Designing a minibinder against a DUF7768 domain-containing protein

The target was a DUF7768 domain-containing protein from Bacillota: MKQVYICSPYAGDIESNVRFAKAACRYAAEQGCAPVAVHLMYPQILDDAVPAQRETGVRMGLRVLASSDELWICGSRNSHGMSCEIAEAERLGIPIRNISAELIQGGCHMKSYDSIERAFMPEEAPSPGMKLIL

The binder started as: SDDGFLMFQVAQLAKALGPDSEEAREVLRQAKARATSPLMRRFAQYLLDNGEYKRNGFEAVRRFFASQ

Structure prediction before any mutation:
């Protein structure tokens, strides 16, 4: 299973950009890939208002990219942060793919978490523990 | 609930950083400390205790629930 680094906007309309990044992750899962969206994670783990922690987040994001099989440019490329990620992928020789917003938004389901889990954890067992993820 | 998505993303991040790396352990500690749900705290602790279970985040989540 390929690990794909989701390169999409965060700054600006944060709520809209978070929804778009989640849709991109769902699209990647539907394609049989394991998506990583660091900009969905770091605000929940690190305090961006603390400069040292923001820099840690950037450094860790580049390490995650270095361990990824591909970088996916999702939607239009408009931010400085995305340009840095793309430049690093080029430097490392990591394949870059452009994934259009139309593909990402056209395939979106109402419960993307359920779809991701079901795609990779097929369930026939009567175990109640597996239903507690959601 | 965002718990399933967050568990998957935390596991993917820890795998990408290296399950025994200091960076991965710090991410897991922060995820545990900032988690608002007991399930997410138990999952972060599970990853801290077990270190290197993951080829991917779905595998990590699957193994966690199998261990409950």
């Amino acid at each position: 299973m390929k690990q794909v680094y989701i390169c999409s906007p965060y700054a600006g309309d944060i709520e809209s950009n978070v929804r778009f990044a989640k849709a991109a992750c769902r699209y990647a899962a539907e394609q049989g890939c394991a998506p990583v969206a660091v900009h969905l994670m770091y605000p929940q783990i690190l305090d961006d208002a603390v400069p040292a922690q923001r820099e840690t987040g950037v450094r860790m994001g580049l390490r995650v990219l270095a361990s990824s099989d591909e970088l996916w440019i999702c939607g239009s490329r408009n931010s400085h942060g995305m340009s840095c990620e793309i430049a690093e992928a080029e430097r490392l020789g990591i394949p870059i793919r452009n994934i259009s917003a139309e593909l990402i938004q056209g395939g979106c389901h109402m419960k993307s978490y359920d779809s991701i889990e079901r795609a990779f954890m097929p369930e026939e067992a009567p175990s109640p523990g597996m239903k507690l993820i959601l | 609930s965002d718990d399933g998505f967050l568990m998957f993303q935390v596991a993917q991040l820890a795998k990408a950083l290296g399950p025994d790396s200091e960076e991965a352990r710090e991410v897991l500690r922060q995820a545990k400390a900032r988690a608002t749900s007991p399930l997410m705290r138990r999952f972060a602790q599970y990853l801290l205790d077990n270190g290197e279970y993951k080829r991917n985040g779905f595998e990590a989540v699957r193994r966690f629930f199998a261990s409950q």

All structures and binding effects described here were inferred by computation, not measured.

The first mutant carried L17H, in helix 1 of the binder. The starting design, which served as the parent sequence, could not be placed reliably on the target, so the leucine had no known partners. Carrying L17H, the binder was predicted to bind less well than the parent sequence. The mutant had no dependable placement either, leaving no contacts to explain the loss.

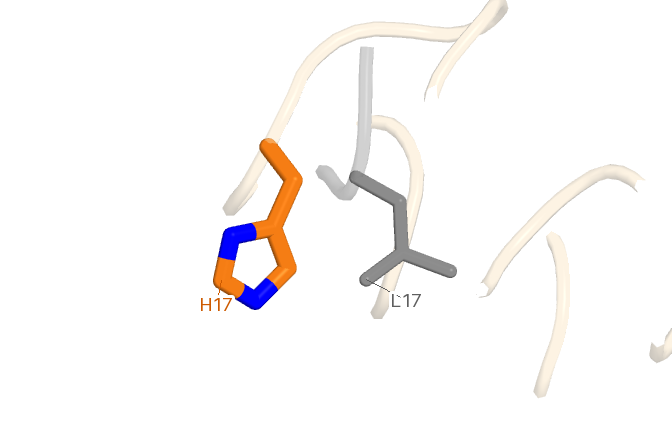
L17H, with the old binder laid onto the new pose, the old side chain gray and the new one orange; target residues, blue in other close-ups, are too distant to be drawn. Here and below, any dashes link polar atoms that lie close in one sampled model; some don't hold up in repeat predictions, and the text doesn't count them.

E23A removed a negative charge from binder helix 2, where the glutamate's contacts were likewise unknown. Per the model, binding moved neither up nor down to any clear degree. The glutamate apparently contributed little in this setting, and the parent sequence was retained.

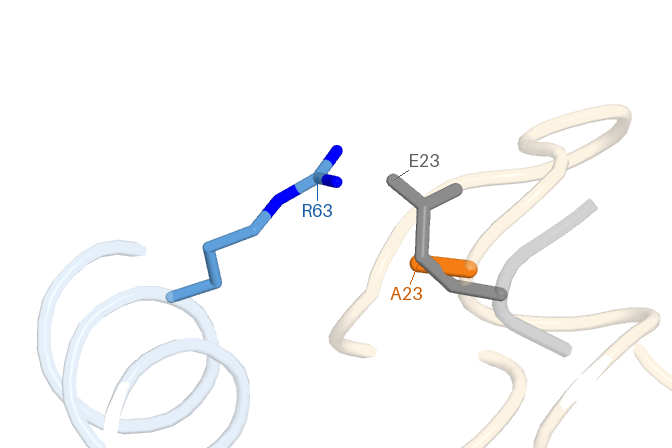
Binder mutation E23A, shown with target R63.

V27W+R62F put aromatic rings into binder helices 2 and 4, replacing two residues with no assignable contacts. The predicted interaction between the target and this mutant suffered. Its position remained uncertain, and the loss could not be traced to either mutation alone. Both were dropped.

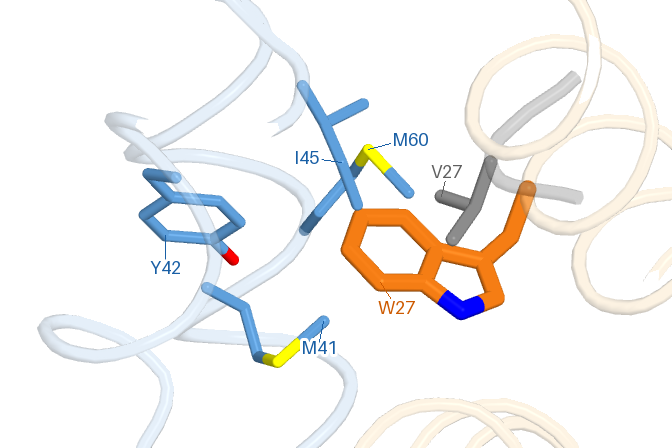
Binder mutation V27W, shown with target M41, Y42, I45 and M60.

L17V exchanged the binder's helix 1 leucine, its partners still undefined, for a smaller hydrophobic residue. With this mutation, the binder was impaired in modelled binding relative to the parent sequence. No clear interface emerged. Valine and histidine both favor helices less than leucine does, which offered one possible reason for the two losses here.

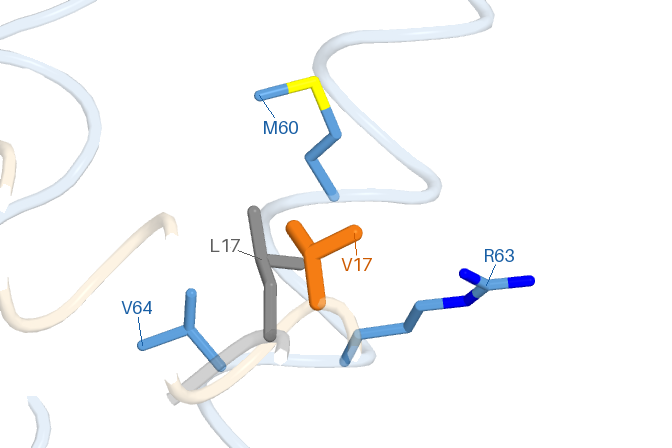
Binder mutation L17V, shown with target M60, R63 and V64.

D2L replaced an aspartate of unknown contacts in the binder's N-terminal loop. Computed binding moved downward from that of the parent sequence. Without a trustworthy arrangement of the two chains, the cause remained open.

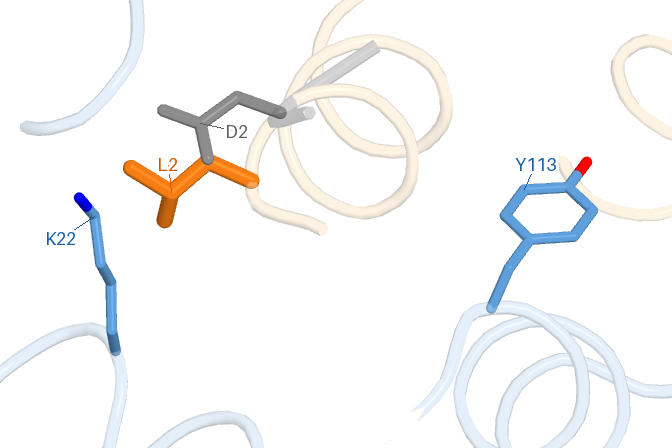
Binder mutation D2L, shown with target K22 and Y113.

F65G stripped the side chain from a phenylalanine in binder helix 4, also without established partners. The modelled interaction was essentially unaffected. The binder still had no settled position, and the mutation was not kept.

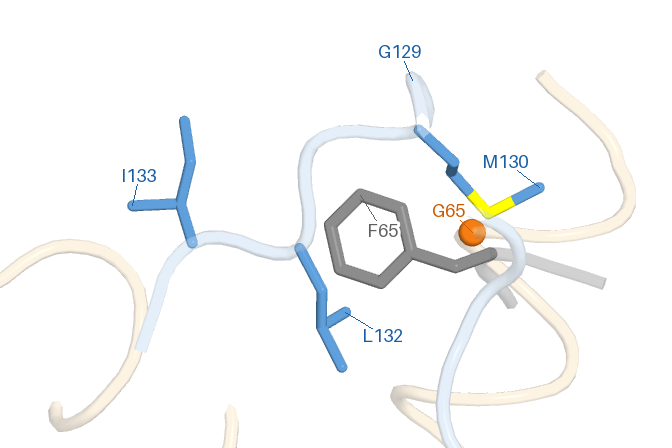
Binder mutation F65G, shown with target G129, M130, L132 and I133.

L13M+E23D placed a more flexible hydrophobic side chain in binder helix 1 and a shorter acid in helix 2. Neither old residue had defined contacts. Carrying both, the binder was improved in predicted binding, and this mutant became the parent sequence.

The binder now had a credible position on the target. Its M13 packed against target V38 and M41, while its D23 formed salt bridges with target R59 and R63 and lay against M60 and R63. Methionine can adapt to an uneven hydrophobic surface, and a carboxylate complements neighboring arginines. Either mutation or both could have produced the gain, since neither was tested alone.

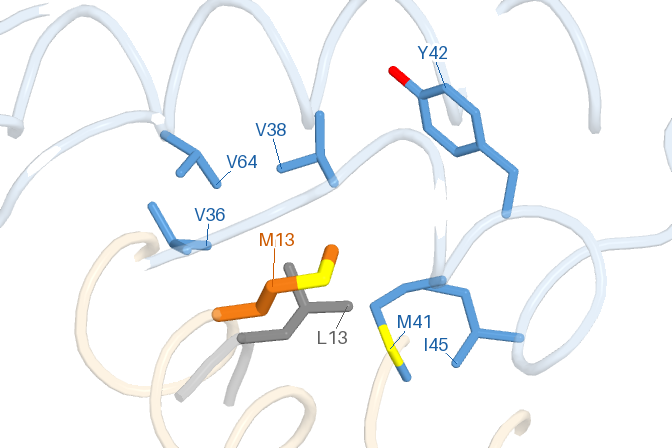
Binder mutation L13M, shown with target V36, V38, M41, Y42, I45 and V64.

F65G was then made in the new parent sequence, where binder F65 rested on target M130. Per the model, binding stayed about level. The glycine only grazed target F120 and P122, the binder shifted, and its M13 gained contact with target Y42. That adjustment may have offset the missing ring, or the ring may have mattered little. F65 stayed.

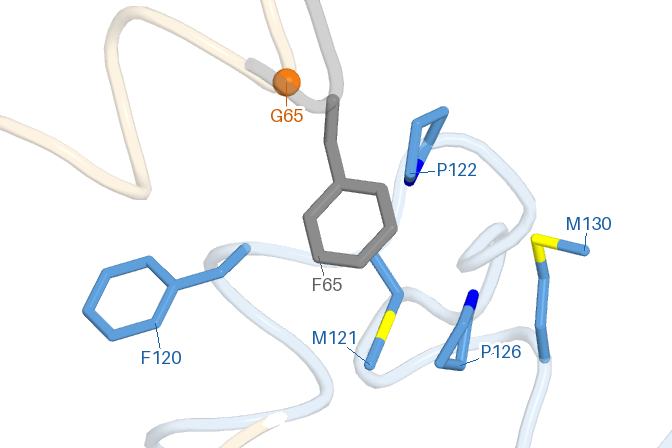
Binder mutation F65G, shown with target F120, M121, P122 and M130.

L17V+R34W changed two interface residues. Binder L17 had packed against target M60, R63 and V64, with a backbone hydrogen bond to R63. Binder R34 had hydrogen-bonded to the backbone of target P43 and leaned on Q44 and I45. The predicted interaction suffered greatly, and the mutant could no longer be placed with confidence. Valine has less reach than leucine, and tryptophan lacks arginine's charge and flexibility, so both could have contributed.

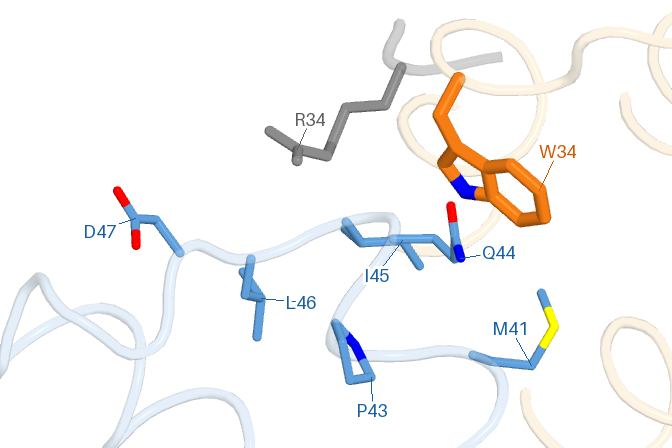
Binder mutation R34W, shown with target P43, Q44, I45 and D47.

G4E+D23E introduced two glutamates. Binder G4, in helix 1, had only brushed target F120, M121 and L134, while binder D23 had paired with target R59 and R63. Carrying these mutations, the binder was expected to bind less well than the parent sequence, and its placement became uncertain. The longer acid at position 23 may have fitted the arginines poorly, or E4 may have pushed a charge against hydrophobic residues. The two effects were not separated.

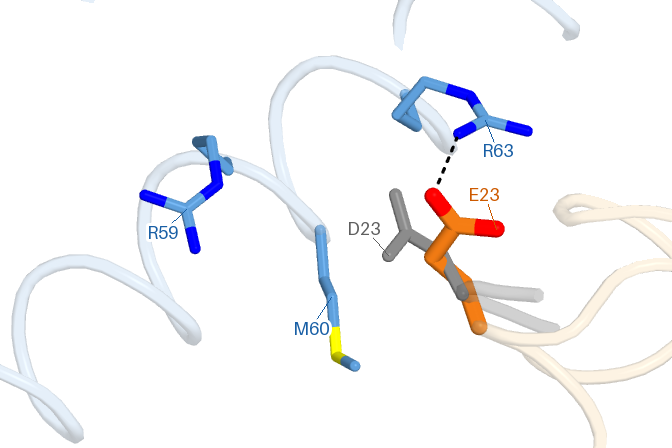
Binder mutation D23E, shown with target R59, M60 and R63.

A16I+V27T altered two small hydrophobic residues. Binder A16, in helix 1, had sat against target V64, its backbone hydrogen-bonded to S67, and binder V27 had touched target I45 and M60. Computed binding moved sharply downward, and no reliable complex remained. Isoleucine may have crowded a close approach, while threonine brought a hydroxyl to a nonpolar patch, but neither could be blamed individually.

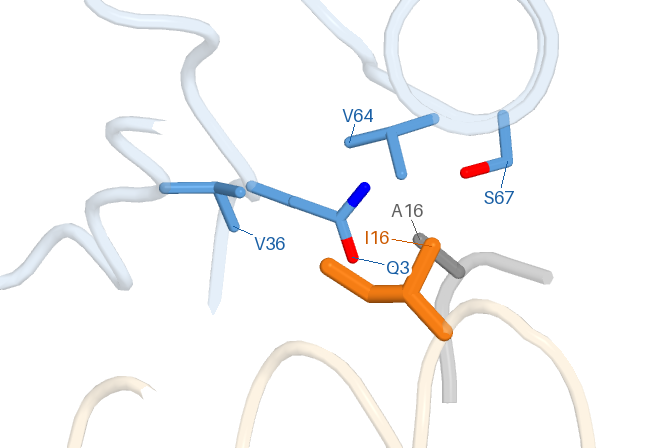
Binder mutation A16I, shown with target Q3, V36, V64 and S67.

F5I replaced a ring in binder helix 1 that had nestled among target K22, C25, L40 and F120. The modelled interaction between the target and this mutant suffered, and its contacts could not be assigned. Hydrophobicity alone seemed insufficient: a shorter, branched side chain probably could not cover the surface spanned by the flat ring.

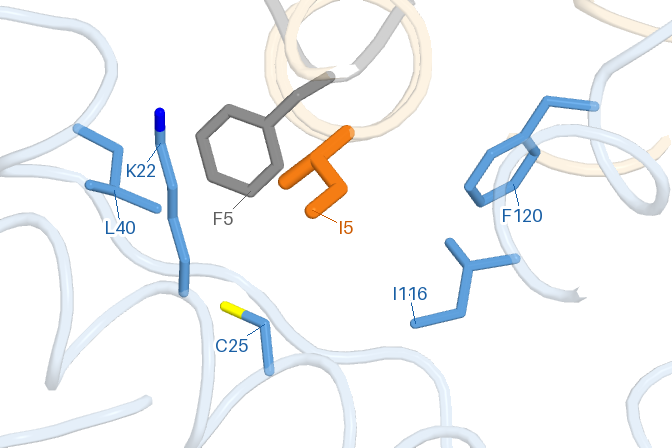
Binder mutation F5I, shown with target K22, C25, L40, I116 and F120.

F58R introduced a positive charge into binder helix 4, where the phenylalanine had contacted target M1, A119 and F120. With arginine there, the binder was impaired in predicted binding and lost its well-defined position. The likely reason was that these nonpolar side chains offered nothing to compensate for burying a charge.

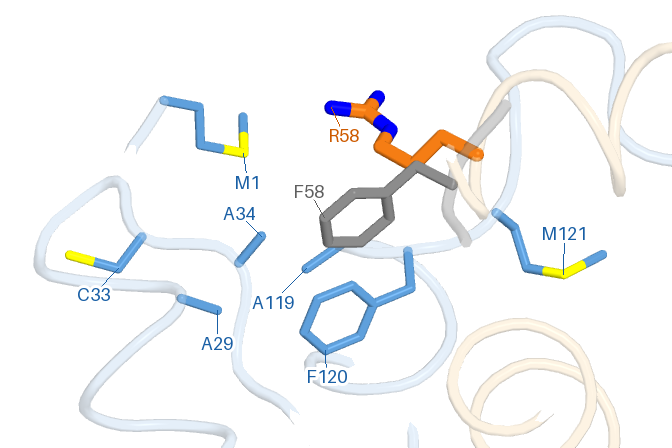
Binder mutation F58R, shown with target M1, A29, C33, A34, A119 and F120.

D2L was tried again, now in a parent sequence whose D2 formed a salt bridge with target K22. Per the model, binding fell steeply, and the mutant had no dependable placement. Leucine cannot pair with lysine's charge, so the missing salt bridge was a plausible cause. The earlier D2L loss also favored aspartate, although no bridge could be established then.

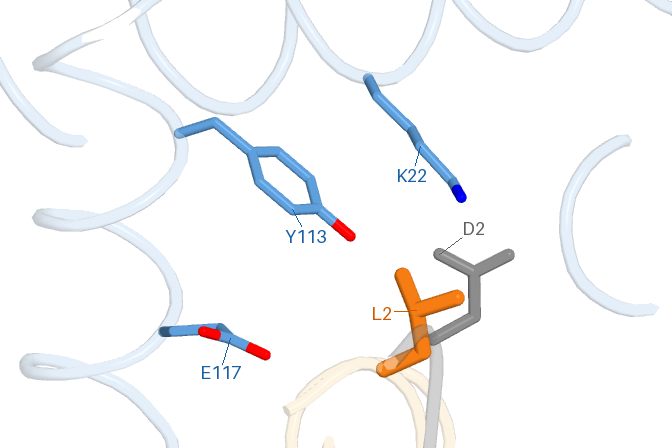
Binder mutation D2L, shown with target K22, Y113 and E117.

Q30L replaced a glutamine in binder helix 2 that had packed against target I45. The predicted interaction benefited, and this mutant became the parent sequence. The leucine also lay against I45. Elsewhere, binder M13 gained target Y42, while binder L17 lost target M60 and binder V27 lost target I45. Since position 30 kept the same partner, the gain probably reflected a better chemical match, with a hydrocarbon instead of an amide facing isoleucine.

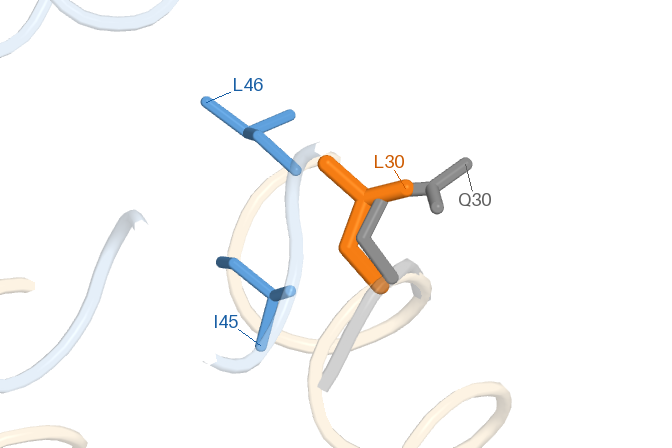
Binder mutation Q30L, shown with target I45 and L46.

F58Y added a hydroxyl to binder F58, which in this parent sequence touched only target M1. Carrying F58Y, the binder was greatly improved in predicted binding, and the mutation was carried forward.

The tyrosine packed against target M1, A29, A34 and F120 and hydrogen-bonded to the backbone of C33. Binder L30 also gained target L46, and binder F65 gained target M121. Tyrosine probably suited this site because it kept the aromatic ring that arginine had lacked while adding an uncharged polar tip to anchor it.

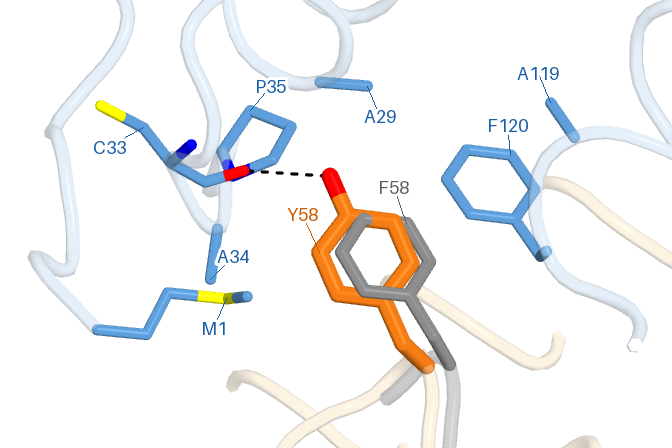
Binder mutation F58Y, shown with target M1, A29, C33, A34 and F120.

V10L+Y58F enlarged binder V10, which had reached from helix 1 to target M41, and removed the hydroxyl that linked binder Y58 to the backbone of target C33. Computed binding moved downward relative to the parent sequence.

Binder L10 scarcely met target M41, and binder F58 kept only target M1 and F120. Binder G4 gained a backbone-to-backbone hydrogen bond with target I133, but binder Q9, M13 and F65 lost their packing against target M41, V64 and M121, respectively. The result agreed with a role for the tyrosine hydroxyl, although V10L may have shared in the loss.

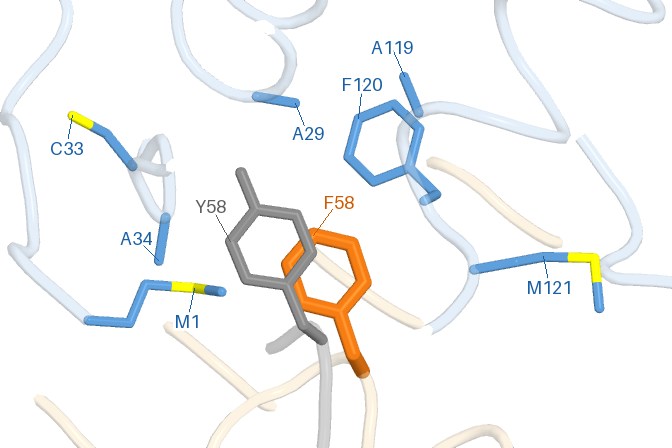
Binder mutation Y58F, shown with target M1, A29, C33, A34 and F120.

R34Y replaced the binder's helix 2 arginine at position 34, which by now packed against target I45 and D47 and formed a salt bridge with D47. The predicted interaction with the target suffered. The tyrosine retained only the I45 contact, suggesting that an aromatic ring could not make up for the lost charge pair. R34 stayed.

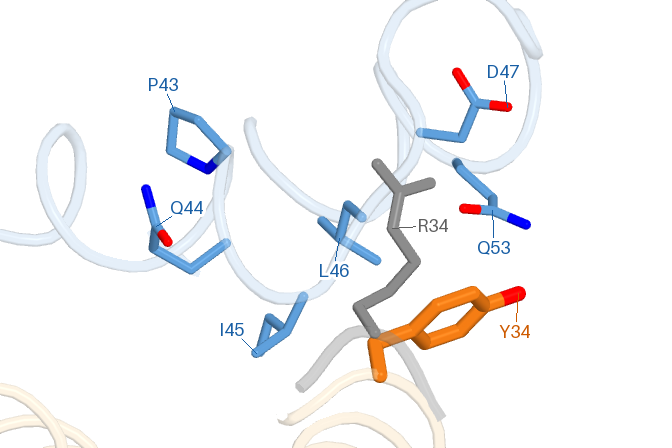
Binder mutation R34Y, shown with target P43, Q44, I45, L46, D47 and Q53.

The best design overall carried L13M+E23D+Q30L+F58Y. It had a confidently modelled interface and was predicted to bind far better than the starting design.

Its sequence was: SDDGFLMFQVAQMAKALGPDSEDAREVLRLAKARATSPLMRRFAQYLLDNGEYKRNGYEAVRRFFASQ

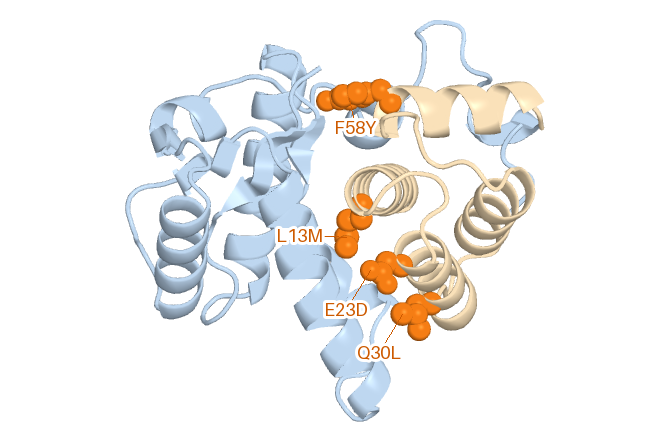
The whole final complex, with the target pale blue, the binder pale orange and the side chains that differ from the start as orange spheres.

Taken together, the predictions favored a largely hydrophobic interface built around binder helix 1. Binder F5 lay among target K22, C25, L40, I116 and F120, and was preferred to isoleucine. Binder V10, M13, A16 and L17 covered the patch formed by target V38, M41, M60 and V64. Binder F8 packed against target A34, P35 and F120, binder Q9 hydrogen-bonded to the target backbone at P35 and A37, and binder Q12 bonded to target Q3, though these three were never varied. The clearest gains from single mutations came from leucine at binder position 30, beside target I45 and L46, and especially from tyrosine at position 58, combining aromatic packing with a hydrogen bond to the backbone of target C33.

The predictions also favored complementary charges: aspartate at binder position 2 for target K22, arginine at 34 for target D47, and aspartate at 23 for target R59 and R63, the last supported only by double mutants. They argued against trading the charges at binder positions 2 and 34 for hydrophobic or aromatic side chains, putting arginine at 58, or replacing L17 with histidine or valine. More tentatively, because the mutations came in pairs, they disfavored a charge at binder position 4, added bulk at 10 or 16, and a polar or very large residue at 27.